# A Helical Minibinder against a Flavobacteriaceae Thioredoxin

The starting design was an 82-residue helical minibinder that laid its fourth helix across a helical face of a thioredoxin from Flavobacteriaceae. All structures and outcomes here were computed rather than measured, so experiments might show different effects.

Target: MQTLQVHTLLKESIAEGMSYDAYLSLVATLVAEGKSTSKIPSEEMSLFTKLNYKRMLRLNKTIKIDGRDEEVIASYSKKVTWLVLVESWCGDAAQILPIVYKVAALNKNITLKIILRDENLDVMDLCLTNGARSIPKLLVINEDYEIINDFGPRPEAALKLVDDFREQYGKLTPEFKQFLQLWYNKDRGKNTVKDLLQLMV

Starting design: NREDLLREALEDVISKLDPEQQAKIRAFIEDFFAKYGNESIKDFREAFRKTQFEYLKEEGYSPRLYIVFQFLEDELLELEDE

Here is the predicted structure of the unmutated complex.
């Protein structure tokens, strides 16, 4: 099913992928320079990046994974890479990636690597969501560089909110986008953890 | 104090709005703090969530107004988590 070209692509992307700390340092630098990971200059993107950086730092300090979930995570025995496509301006990525990091950090069998979507469109096109290049996107990659599972762009609870709103109103409105960010803040990563644990069954 | 810290954090973003929107958002913030500034942080944040939706609906959407409200929400969460 997976070609030699895909195997090589994933191997190279993992090798060049950032650690979580490296990604945070990149974003911190971009905030200081008034920039984003977008190659096209945009004050709006830089403001989103500043907001997102603040959110990631807050989540790093405040998110707690309960002891039951820690036990499940610690017992996972497969050696995998979690390869995550993100961009600094993406609000969903800011709310999800810190949770992904906290889960991955609880088990040495899980290596977290982060790449930018717009610099890695060949990888992004392996994992479209309903035909779109949606981020964040997490690929579970085994030691043979095969994609064995994926997660994203949102936890299922959030996808349901998006789908219900789109069915009722036809499109996502700015008010709904605000509501979704408030939903993440209230959820405190609980539904994201729940869905990440499904990658370990 | 809490209000001064929140206003300082928001000023960088507010100053990037056009002058008419700056005036309206500053008036909104002053009125909101006058009404709810002495509430618990939890109650202040719940009131803020409700009124910001009403404000965005009446004044029209802009990405910069959205960002101002998101910064305020995040500052309130940081205070609540203490």

Binder residues Y66, I67, Q70 and F71 covered a hydrophobic patch formed by the target's L47, F48 and L51. Further along the helix, D74, E75 and E78 paired with the target's basic K54 and R58, while the binder's third helix leaned on target residues Q178, F179 and L182. Each new design was made from the best so far, called the baseline, and compared with it.

## The fourth helix and its neighbours

The first design combined K16G and F71M and was predicted to associate with the target more readily than the start. G16 gave up the lysine's contact with target L47, while M71 lay against target K50 and L51 as the phenylalanine had. A flexible methionine may have fitted there more easily than a ring, but the two edits were not separated. Both entered the baseline.

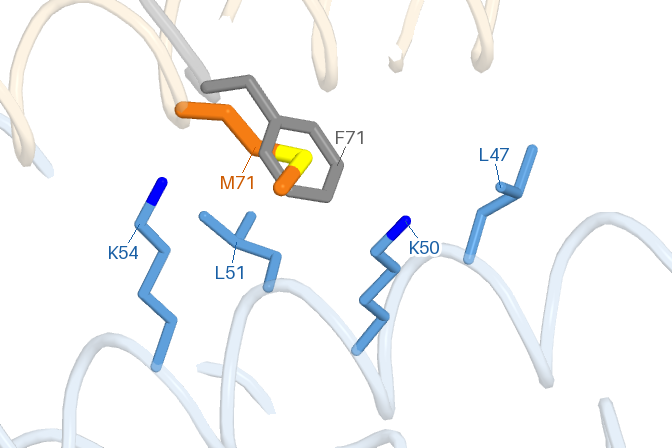
F71M beside target L47, K50, L51 and K54, with the old side chain in gray, the new one in orange and target residues in blue. The close-ups each come from a single predicted structure, whose polar contacts are dashed; the discussion ignores those that don't recur across predictions.

For Q70V, the computed verdict was destabilizing for binding. The glutamine had rested on target L51 and hydrogen-bonded to R55, whereas valine lost both contacts and touched Q178 instead. A short, nonpolar side chain apparently could not serve this partly polar site, and Q70 stayed.

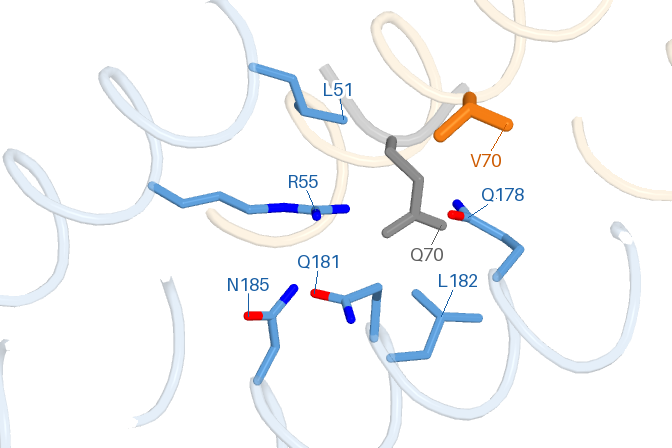
Q70V among target L51, R55, Q178 and Q181.

With R64K, engagement with the target likely remained steady. Lysine kept the arginine's salt bridge to target E43 and its packing against L47, suggesting that either long, positive side chain would do. The baseline was unchanged.

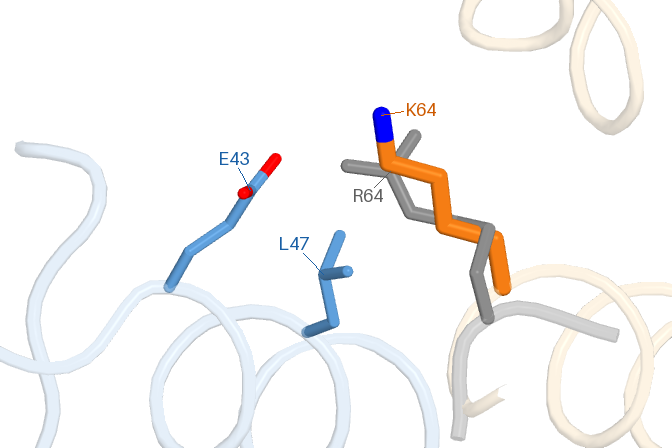
R64K next to target E43 and L47.

Together, Q70E and M71L made for a binder of about the same predicted strength. E70 still lay on target L51, formed a salt bridge with R55 and hydrogen-bonded to Q178, though the binder's D74 lost its own bridge to R55. L71 kept L51 and exchanged K50 for K54. Similar contacts, or offsetting effects, could explain the tie, and neither edit was kept.

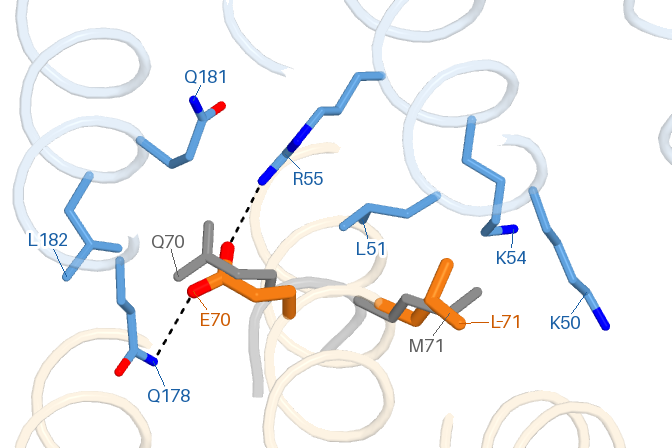
Q70E and M71L with target K50, L51, K54, R55 and Q178.

A design carrying Q52S, P63M and R64K was predicted to bind more readily than the baseline. S52 dropped a hydrogen bond to target Q178, M63 reached F48 in addition to E44, and K64 kept the bridge to E43. Since R64K alone had been neutral, the gain plausibly came from the other edits, perhaps through methionine's extra hydrophobic contact, but neither was tried alone. All three were carried forward.

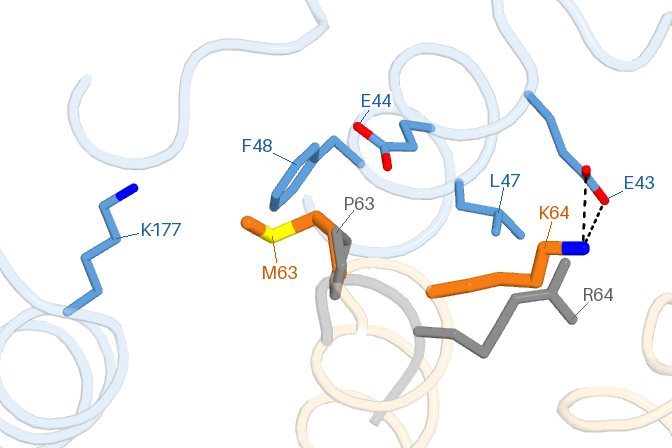
P63M and R64K near target E43, E44, L47 and F48.

K64E was computed to destabilize binding. It replaced the salt bridge to target E43 with two negative charges close together, and the packing on L47 disappeared. Repulsion was a likely contributor, and the lysine was retained.

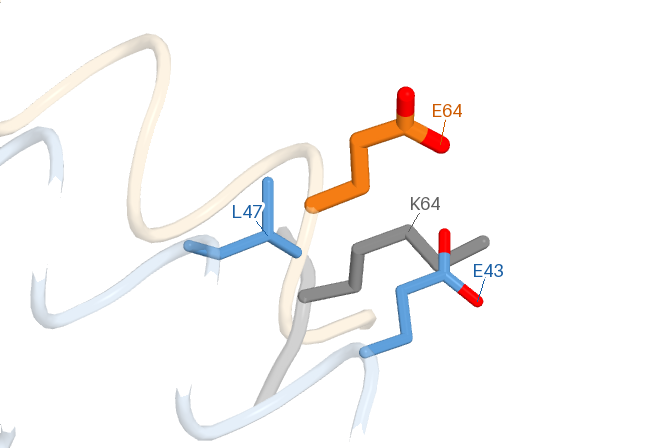
K64E alongside target E43 and L47.

The M71A variant's hold on the target likely faded. Methionine had covered target K50 and L51, but alanine only grazed L51, and the binder's Q70 lost its hydrogen bond to R55. The position seemed to need a larger hydrophobic side chain, so M71 stayed.

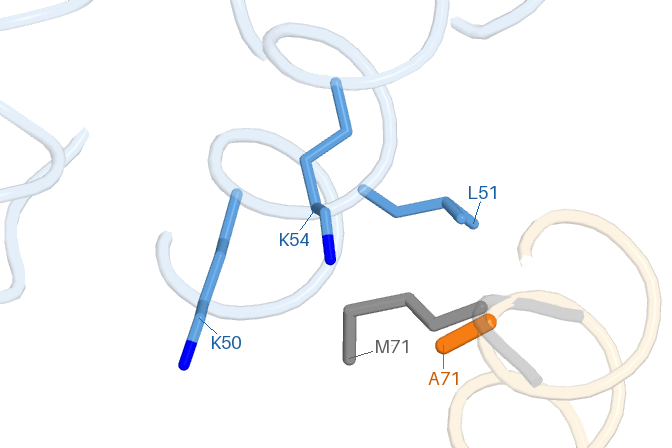
M71A facing target K50, L51 and K54.

Q70L made for a worse predicted binder and was set aside. Leucine preserved the contact with target L51 and added Q178, but could not hydrogen-bond to R55. Taken with the valine and glutamate designs, this suggested that position 70 needed a polar tip as well as packing.

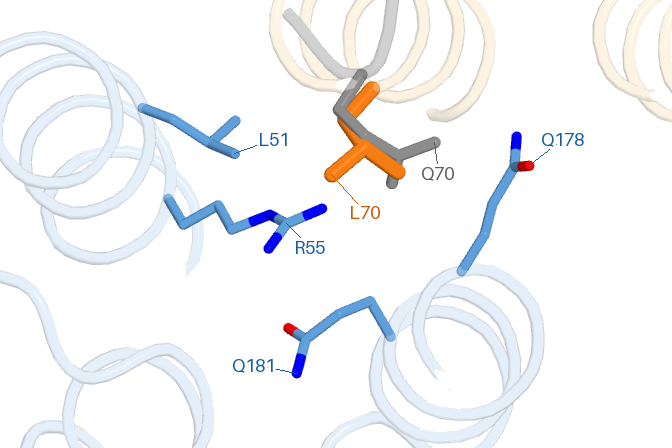
Q70L with target L51, R55, Q178 and Q181.

The variant with F53T and K64L was expected to associate less readily than the baseline. The phenylalanine had lain on target E175, whereas threonine scarcely reached Q178. L64 kept target L47 but gave up the salt bridge to E43. Either loss could have been responsible, and both edits were dropped.

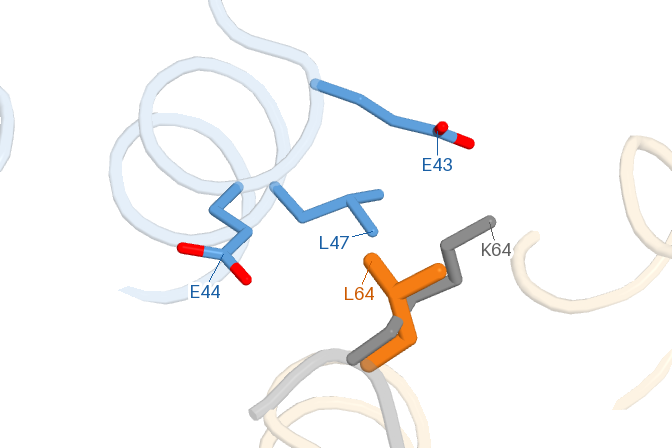
K64L near target E43, E44 and L47.

## The basic stretch and the hydrophobic patch

For D74V, the predicted verdict was stabilizing. The aspartate had formed salt bridges with target R55 and R58, and valine instead packed against K54 and R58. The binder's M71 also reached K54, while D81 took up a bridge to R58 and a contact with T62. Lysine and arginine have long hydrocarbon stems, and covering them may have been worth more than the aspartate's charge pairs, which came at the cost of shedding water. V74 joined the baseline.

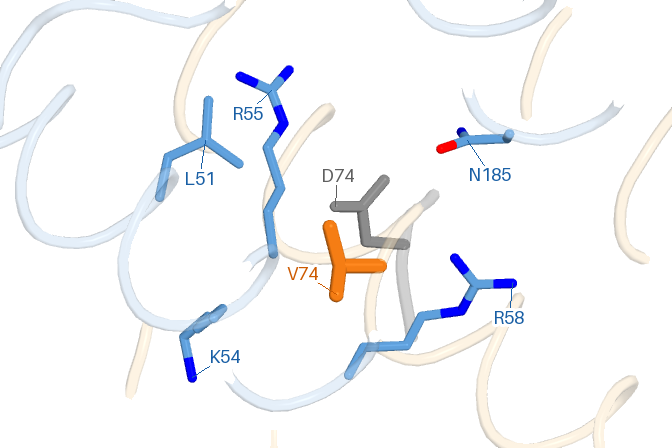
D74V among target L51, K54, R55 and R58.

With I67A, engagement likely intensified. Isoleucine had touched target L47, F48 and L51, and alanine kept only the first two. However, the binder's Y66 gained packing on F48, and Y61 gained a hydrogen bond to target E175. The smaller side chain may have let its neighbours settle into better positions, and it was carried forward.

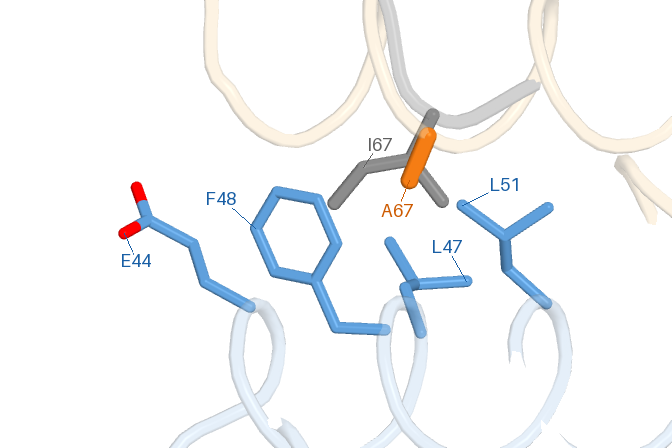
I67A over target L47, F48 and L51.

## The flanking helices

The pair F53A and E75Q made for a weaker binder in the predictions. By this stage F53 lay across target P174, E175 and Q178, and E75 paired with K54. Neither replacement held a steady contact, and the binder's Y61 lost its bond to E175. The two losses could not be weighed separately here, and the baseline stood.

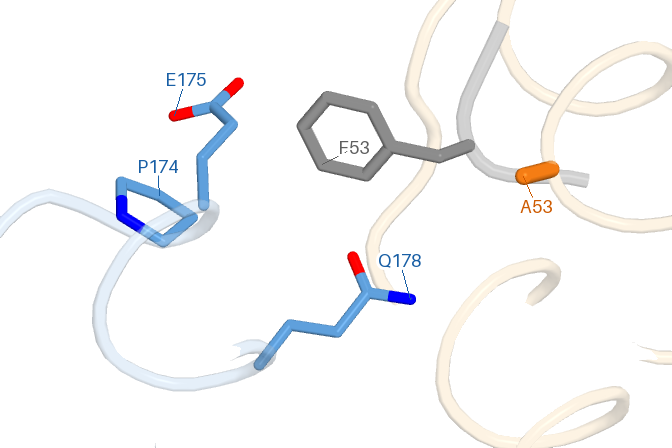
F53A opposite target P174, E175 and Q178.

Combining F53Y with L77I gave a variant predicted to associate far less readily. Y53 only brushed target E175 and Q178, and the Y61 hydrogen bond was again missing. I77 kept target N185 but lost the leucine's contact with R58. The added hydroxyl or the altered branching could have disturbed the fit, and neither edit was adopted.

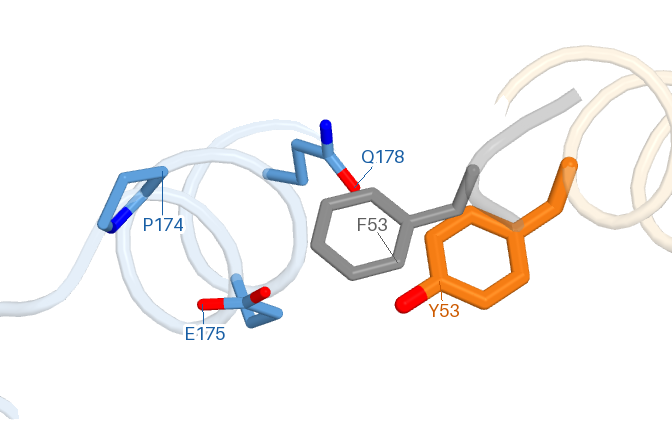
F53Y by target P174, E175 and Q178.

S15P was computed to be destabilizing for binding and was discarded. Neither residue made steady contact with the target, yet the binder's A67 lost target L47 and V74 lost R58. Proline may have distorted the end of the first helix, though the contacts did not establish a cause.

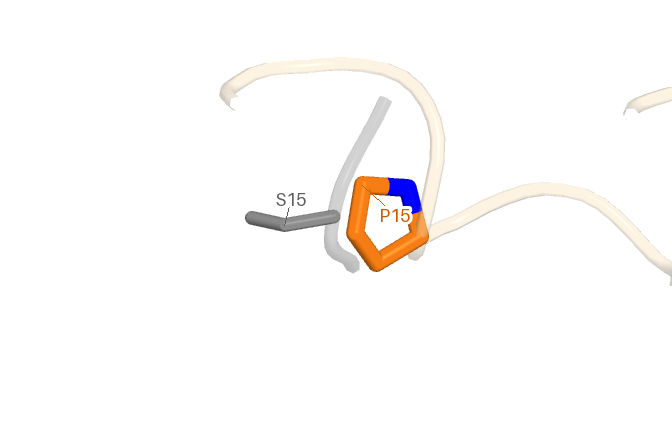
S15P, with no target residue close enough to be drawn.

With F53A alone, engagement likely weakened. Alanine left target P174 and E175 and barely met Q178, while the binder's Y61 lost its bond to E175 and A67 lost L47. This single edit indicated that the phenyl ring supported the interface, and F53 was kept.

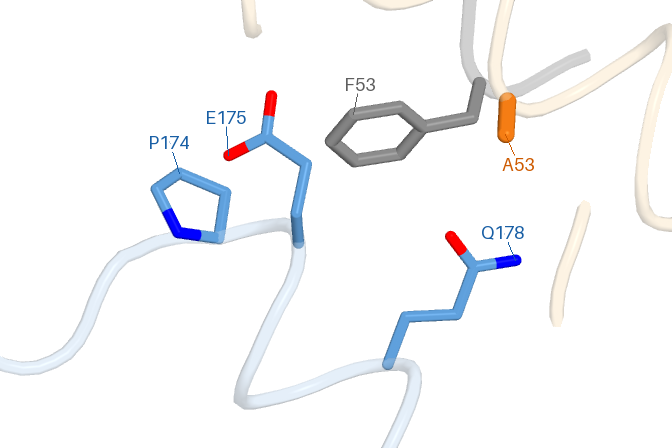
F53A on its own, with target P174, E175 and Q178.

I29L made for a far worse predicted binder and was not kept. Position 29, in the second helix, had no steady target contact before or after. Nevertheless, the binder's D12 lost both its backbone hydrogen bond and its salt bridge to target K50, and Y61 lost its bond to E175. Altered packing within the binder was a possible, unconfirmed explanation.

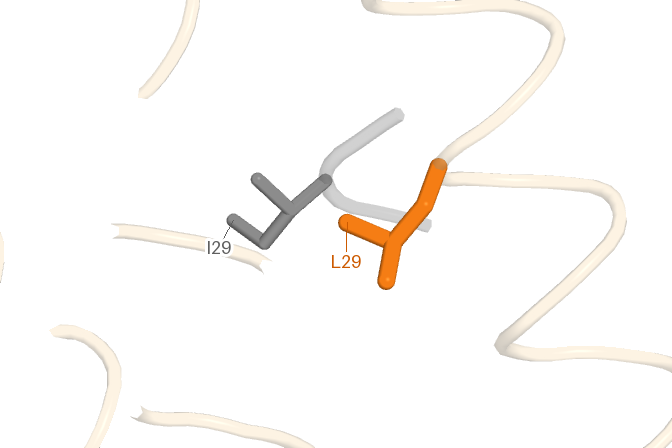
I29L, with no target residue near enough to appear.

## The interface as a whole

The best design was the one reached with I67A, which also carried K16G, Q52S, P63M, R64K, F71M and D74V. It was predicted to bind far better than the start, with a confidently modelled interface.

Final design: NREDLLREALEDVISGLDPEQQAKIRAFIEDFFAKYGNESIKDFREAFRKTSFEYLKEEGYSMKLYAVFQMLEVELLELEDE

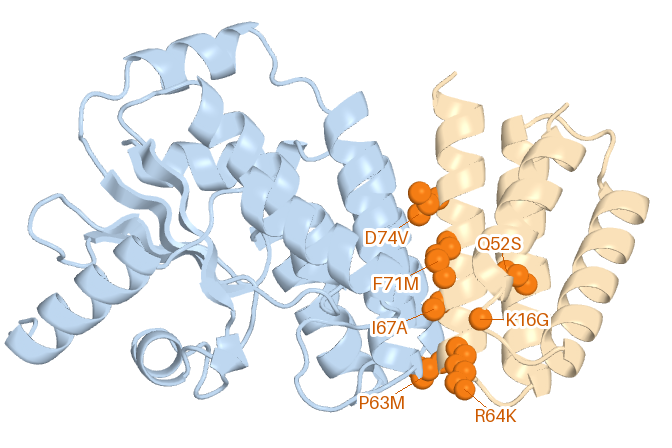
The final complex, with the target in pale blue, the binder in pale orange and side chains that differ from the start as orange spheres.

The predictions favored fitted hydrophobic cover over the target's L47, F48 and L51: a small residue at binder position 67 and a larger one, such as methionine, at 71, with M63 and Y66 alongside. They also favored a long, positive side chain at 64 for target E43, a polar tip at 70 for R55, valine at 74 against K54 and R58, and phenylalanine at 53 over P174, E175 and Q178. Acidic binder residues D12, E75, E78 and D81 met the basic rim, although none was tested alone.

The predictions disfavored a negative charge at 64, valine or leucine at 70, and alanine at 53 or 71. They also warned against proline at 15 and leucine at 29, even though neither position held a steady contact with the target.